Interviewer: The target is an XRE family transcriptional regulator from Alicyclobacillus, possibly a single domain of it: MMTKTLGQRLKERRLAMQLTVKQAAEMLNMTERGYRYLEADEKRPSIETAVKIEDHFGIPVREMVDDAEHSA

The starting binder is a nanobody, numbered sequentially rather than by an antibody scheme: EVQLVESGGGVVQPGGSLRLSCAASGFTISSYTMSWVRQAPGKGPEWVSWITARTGNTFYADSVKGRFTISRDNSKNTLYLQMNSLRPEDTALYYCARDEYSPRGSYLGYSSQGTLVTVSS

Predicted complex (target, then binder):
């Protein structure tokens, strides 16, 4: 399957790197609950969080933000 | 049109090394996150390594960390995967992919056909 959501890609990268939800949340300076919302595609990251996702997981999150609600 | 052509697969003994190459055309390789993905027989795809567009930061699956090295040569528009200390469990079809991202969160990756790596005595 070639198409992935942000949450799916985030989970794939976390598991490939053998990180726990707690570790991933700490890297993003957020709560575990907040992080789980991201993996479930139930919440969009802030710009600050998107930069951290890009830096720590190698996912270009800015290109995943909804175009109608994109804050640059 | 985007094209990715990989090479360098083959049969090696455990402990051996291989270097995979992935030549890109139709886009500038340093402008995108590029990935190596493998698929072992009977298993789903597994992310092996990736390198970011913005920072050139490299990332590795824990299973290959310390043994594999991703790199790119921007002058040749080519992505590489140096694989050392190969193990039988590294046996898989390896392909390179360009990570595709959209504002709506859905992704389609351009990928190569794949090159078979077999680690067997």
């Amino acid at each position: 399957m070639m198409t992935k959501t942000l949450g799916q890609r985030l989970k794939e990268r976390r598991l490939a790197m053998q990180l726990t939800v707690k570790q991933a949340a700490e890297m993003l300076n957020m709560t575990e609950r907040g992080y789980r919302y991201l993996e479930a595609d139930e919440k969009r990251p802030s710009i600050e969080t998107a930069v951290k996702i890009e830096d720590h997981f190698g996912i270009p999150v800015r290109e995943m933000v909804d175009d109608a609600e994109h804050s640059a | 049109e985007v094209q990715l052509v990989e090479s360098g697969g083959g049969v090696v003994q455990p402990g051996g090394s291989l270097r995979l190459s992935c030549a890109a055309s139709g886009f500038t390789i340093s402008s995108y996150t590029m990935s190596w993905v493998r698929q072992a027989p009977g298993k789903g795809p597994e992310w092996v390594s990736w390198i970011t567009a913005r920072t050139g930061n490299t990332f590795y699956a824990d299973s290959v960390k310390g043994r594999f090295t991703i790199s790119r040569d921007n002058s040749k528009n080519t992505l590489y995967l140096q694989m050392n200390s190969l193990r039988p469990e590294d046996t898989a079809l390896y392909y390179c992919a360009r990570d595709e991202y959209s504002p709506r969160g859905s992704y389609l990756g351009y990928s190569s056909q794949g090159t078979l790596v077999t680690v067997s005595s």

What does the site look like?

Designer: All structures and binding outcomes here are computational estimates, with nothing measured. Binder W50 and F59 lie against target M17 and G58, while binder Y101 covers target I59, P60, E63 and M64. Binder D99 forms salt bridges with target R9 and R13, and binder Y107 runs along target T3 to T5.

Interviewer: What about changing the binder's T to L at position 52 and S to L at 106?

Designer: Predicted affinity decreases sharply. Binder T52 rests on target G58, and binder S106 grazes target T3 and K4. Both small hydroxyl side chains become larger and nonpolar, but the candidate has no reliable pose to explain the loss. The starting design remains the baseline.

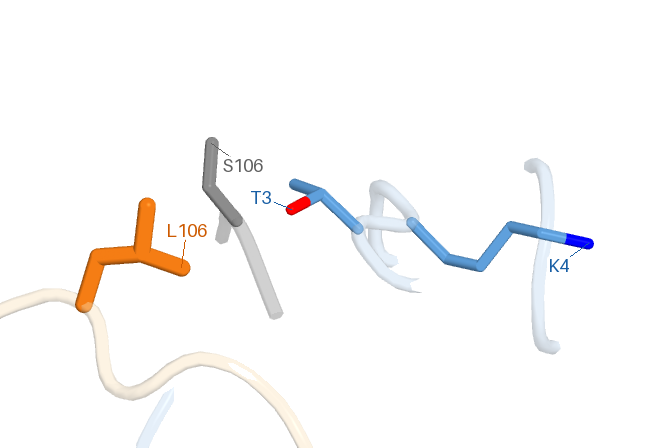
S to L at binder position 106 beside target T3 and K4, with the old side chain gray, the new one orange and target residues blue. Dashes in these pictures mark polar contacts in a single prediction; some don't hold up in repeat predictions, and the text doesn't count them.

Interviewer: And W to T at position 50, with R to Q at 54?

Designer: The calculation strongly disfavors it. Binder W50 contacts target R13, M17 and G58 and hydrogen-bonds to the target's F57 backbone, while binder R54 pairs with target E54. The new placement is uncertain, but losing a broad ring and a salt bridge is a plausible cause.

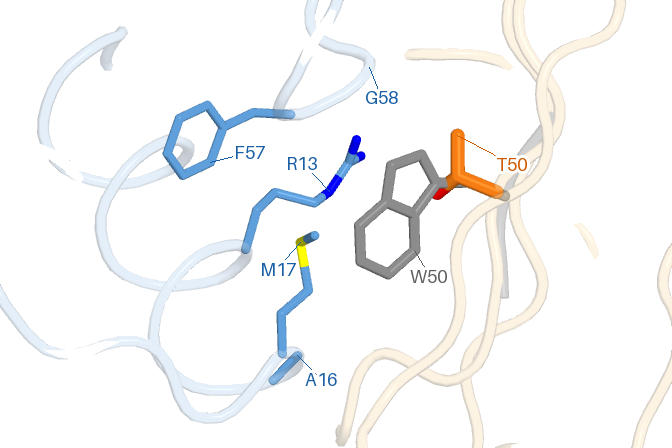
W to T at binder position 50, with target R13, M17, F57 and G58.

Interviewer: How do T to V at position 52 and Y to V at 107 fare?

Designer: That candidate is inferior by the score and cannot be placed confidently. Binder Y107 bonds through its backbone to target T3 and K4 and leans on K4 and T5. Valine may fill that space poorly, though removing the hydroxyl at 52 could also matter.

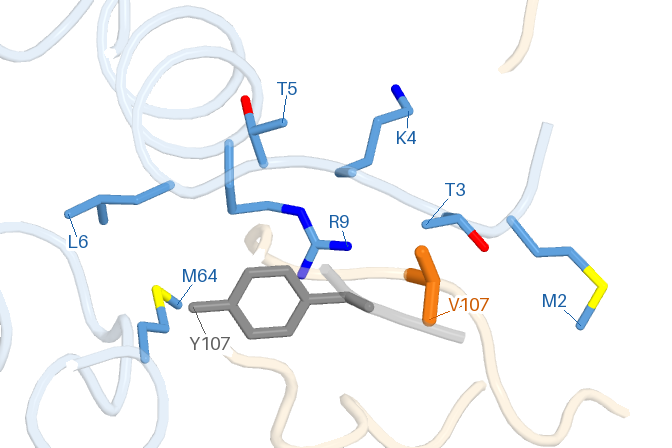
Y to V at binder position 107, near target T3, K4 and T5.

Interviewer: Suppose we take D to L at position 99 and L to A at 108?

Designer: That is predicted to be very damaging. No dependable pose emerges, and leucine cannot replace D99's charge pairing with target R9 and R13. Binder L108 only brushes target T3, so the missing acid is the likelier cause.

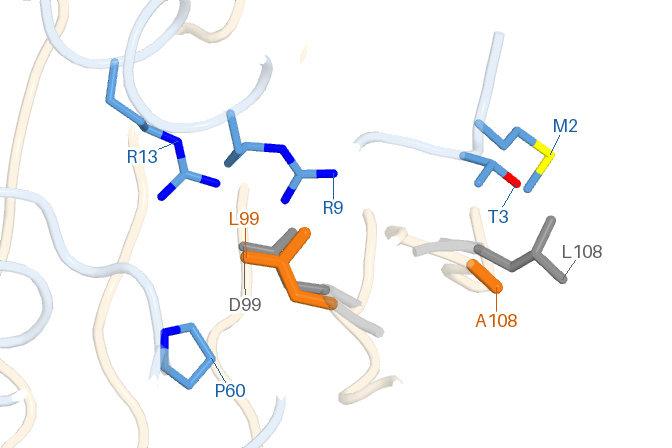
D to L at binder position 99 and L to A at 108, with target T3, R9 and R13.

Interviewer: What of W to Y at position 50 and D to Y at 99?

Designer: It is far inferior by the score, with its placement unresolved. Tyrosine keeps position 50 aromatic but may not reproduce the bond to the target's F57 backbone. At 99, it offers the target arginines no negative charge.

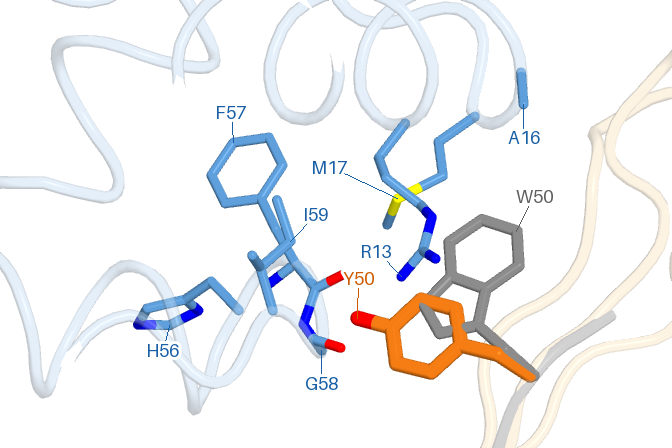
W to Y at binder position 50, among target R13, M17, F57 and G58.

Interviewer: What about S to L at position 106 and G to L at 109?

Designer: Predicted affinity increases greatly, and this becomes the baseline. Binder L106 settles against target T3 and T5, where serine made only glancing contact. Binder G109 had no steady partner, whereas L109 forms a backbone hydrogen bond with target M2. Leucine is less flexible than glycine and may hold the backbone ready for that pairing. Binder Y107 also gains contact with target I59 and P60, though binder Y101 leaves P60 and binder S102 loses its bond to target E63.

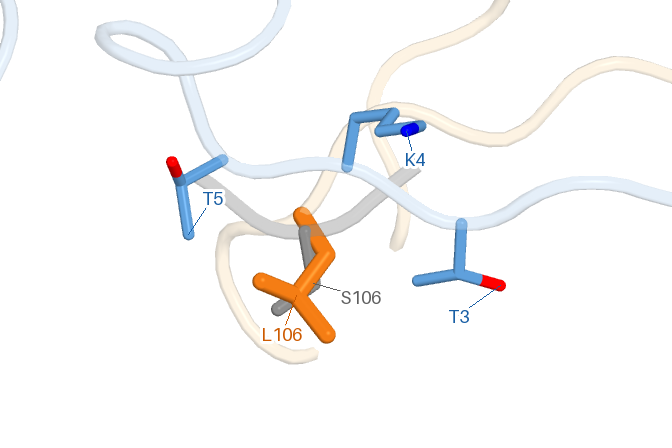
S to L at binder position 106, beside target T3, K4 and T5.

Interviewer: And R to S at position 104, with L to G at 109?

Designer: This is heavily disfavored by the calculation and yields no trustworthy pose. Binder R104 has no stable target contact, while L109 bonds to target M2. That points toward position 109, although an indirect role for R104 remains possible.

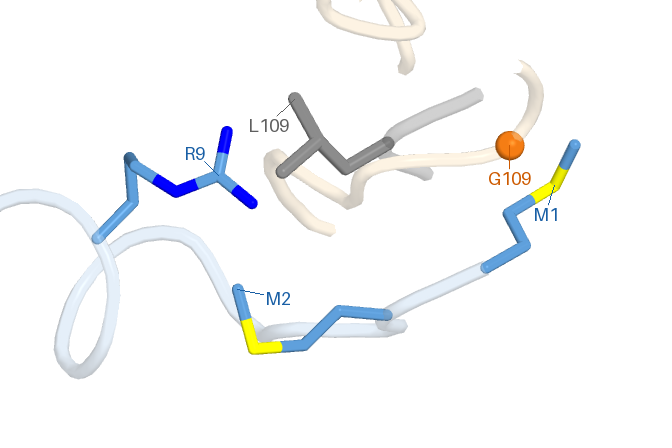
L to G at binder position 109, with target M1, M2 and R9.

Interviewer: How about L to D at position 106 and Y to D at 107?

Designer: Predicted affinity decreases steeply. In the baseline, these residues together cover target T3, T5, L6, I59 and P60. The new arrangement is unclear, but burying two carboxylates against that uncharged surface would probably be costly.

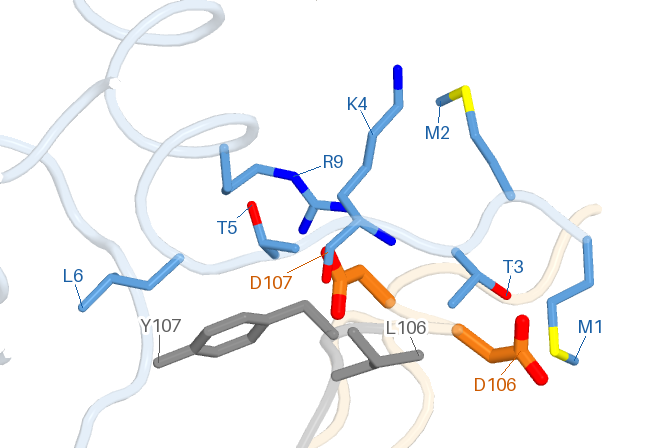
L to D at binder position 106 and Y to D at 107, near target T3 through L6.

Interviewer: What happens with L to S at both 106 and 109?

Designer: The candidate is much inferior by the score. Binder S106 merely skims target T3 and K4, and S109 loses the bond to target M2. Other contacts go too, including binder Y107's bond to target P60. Serine has the same backbone bonding groups as leucine, so the side chains presumably help position the loop.

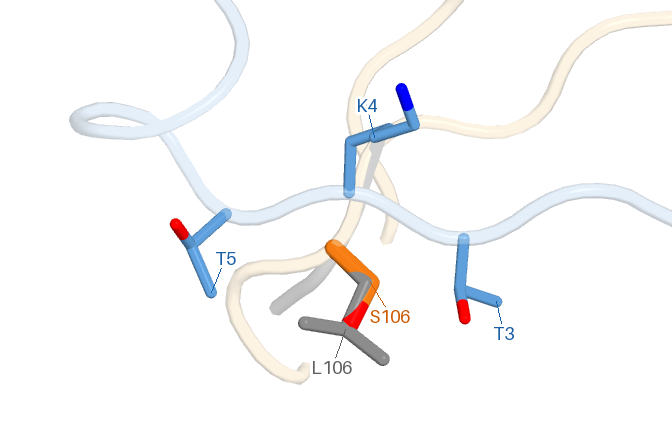
L to S at binder position 106, with target T3, K4 and T5.

Interviewer: And T to L at position 52, with L to T at 108?

Designer: It is superior by the score, and both replacements carry forward. Binder L52 reaches target E54 as well as G58. Binder T108 trades leucine's packing against target M1 and T3 for a hydrogen bond to target R9, a suitable partner for a hydroxyl. The pose also shifts: binder Y101 bonds to R9, binder L106 pairs with the target's K4 backbone, and binder Y107 is left grazing target M2. Neither replacement can take sole credit.

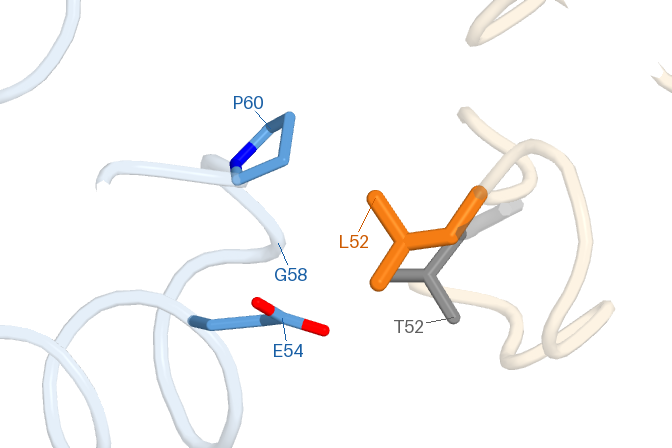
T to L at binder position 52, beside target E54, G58 and P60.

Interviewer: What comes of Y to W at position 101 and L to K at 106?

Designer: The pair is predicted to be severely damaging, with no convincing pose. Binder Y101 bonds to target R9 and covers I59, P60 and M64; tryptophan is bulkier and lacks its hydroxyl. Binder L106 lies against target K4 and R9, which might repel lysine.

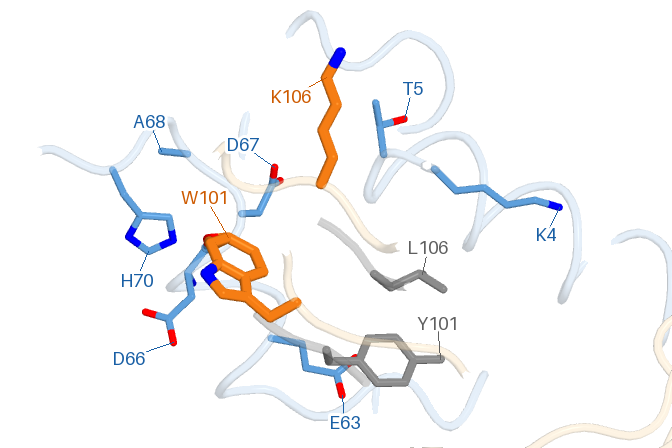
Y to W at binder position 101 and L to K at 106, with target K4, T5, E63 and D66.

Interviewer: How about T to I at position 33 and G to Y at 105?

Designer: The calculation strongly disfavors them. Binder T33 lightly touches target P60, and binder G105 skirts target T3, K4 and M64. The loop may need glycine's small size or flexibility, but such faint contacts and an uncertain new pose cannot settle it.

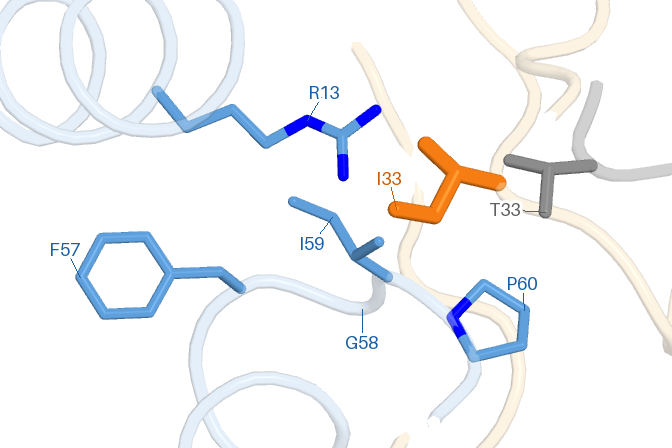
T to I at binder position 33, near target R13, G58 and P60.

Interviewer: And D to L at position 99, with T to I at 108?

Designer: Predicted affinity decreases greatly. Neither nonpolar side chain can supply the old links to the target: salt bridges to R9 and R13, and a hydrogen bond to R9. The candidate lacks a reliable placement, plausibly because those arginines lose their partners.

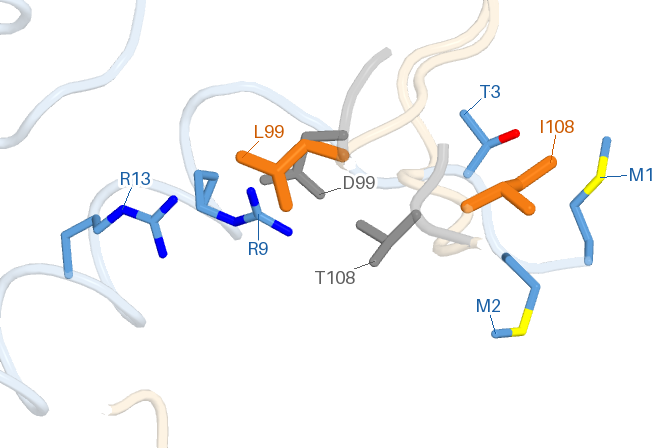
D to L at binder position 99 and T to I at 108, with target R9 and R13.

Interviewer: What about Y to V at position 107 and Y to I at 110?

Designer: That is far inferior by the score, and local contacts do not explain why. Position 107 hardly meets the target before or after, and 110 has no steady contact. Elsewhere, binder F59 loses target M17, and binder P103 loses target M64 and V65, suggesting an indirect effect on the binder's shape.

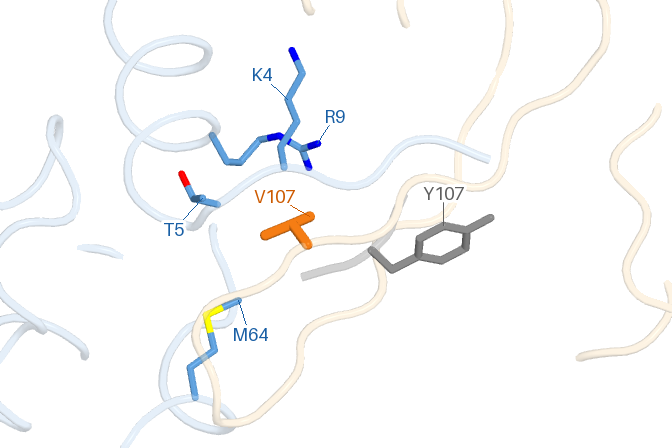
Y to V at binder position 107, with target K4, T5, R9 and M64.

Interviewer: How do S to R at position 102 and L to F at 106 compare?

Designer: They are disfavored by the calculation. Binder R102 loses serine's light touch on target E63 and M64. Binder F106 keeps the backbone bond to target K4 and reaches I59, P60 and M64, but binder Y101 loses its bond to target R9 and its packing against I59. The new ring may compete with Y101 for space.

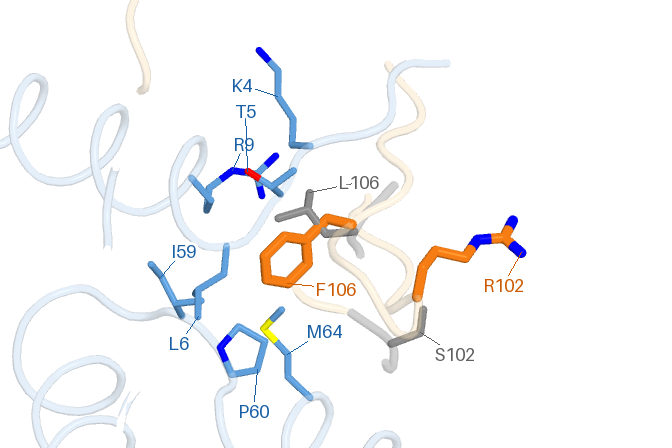
L to F at binder position 106 and S to R at 102, with target R9, I59, P60 and M64.

Interviewer: And D to K at position 99, with Y to D at 107?

Designer: This is predicted to be highly damaging, leaving the pose undetermined. Lysine would put a positive charge where aspartate pairs with target R9 and R13. Binder Y107 only brushes target M2, so charge reversal is the clearer suspect, though both replacements may contribute.

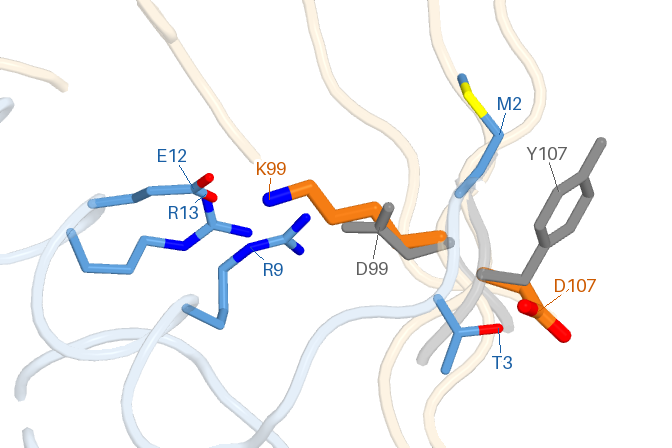
D to K at binder position 99 and Y to D at 107, near target M2, R9 and R13.

Interviewer: What about L to T at position 52 and L to S at 106?

Designer: They are predicted to be tolerated, with about the same result, so the baseline stays. Binder T52 keeps target G58 but loses E54. Binder S106 retains the backbone pairing with target K4 and adds hydrogen bonds to that backbone and to target R9, while binder Y101 switches its bond to target R13. Polar bonds appear to compensate for lost packing.

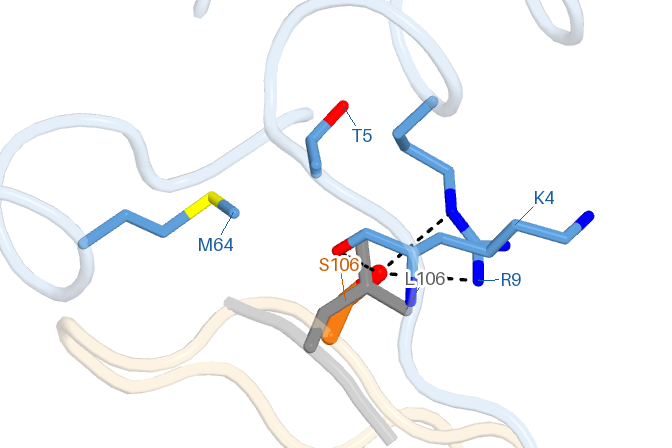
L to S at binder position 106, among target K4, T5, R9 and M64.

Interviewer: Which design comes out best overall?

Designer: The one carrying T to L at position 52, S to L at 106, L to T at 108 and G to L at 109. It is far superior to the start by the score, with a confidently predicted interface: EVQLVESGGGVVQPGGSLRLSCAASGFTISSYTMSWVRQAPGKGPEWVSWILARTGNTFYADSVKGRFTISRDNSKNTLYLQMNSLRPEDTALYYCARDEYSPRGLYTLYSSQGTLVTVSS

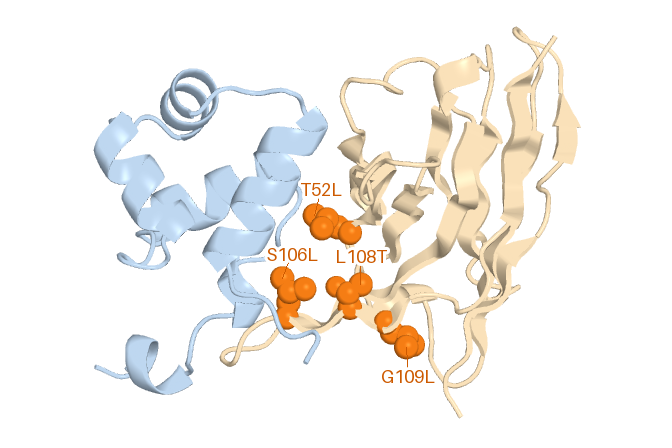
The whole final complex, with the target pale blue, the binder pale orange and side chains that differ from the start as orange spheres.

Interviewer: So what does this target want from a binder?

Designer: The predictions favor an acid at binder position 99 facing target R9 and R13, with hydroxyls from binder Y101 and T108 also meeting R9. They favor keeping the aromatic W50 and F59 over target M17 and G58, and binder Y101 and P103 on the largely nonpolar patch around target I59, P60 and M64.

Leucine at binder position 109 accompanies every favored candidate, perhaps by shaping the loop. The leucines at 52 and 106 depend on context: together they are damaging in the starting design, and with T108 and L109 present, threonine and serine serve about as well.

Because replacements come in pairs, individual roles remain inferences. Still, the predictions argue against removing the acid at 99, shrinking W50, putting a charge at 106, placing glycine or serine at 109, or exchanging Y107 for valine or aspartate, even where it scarcely touches the target.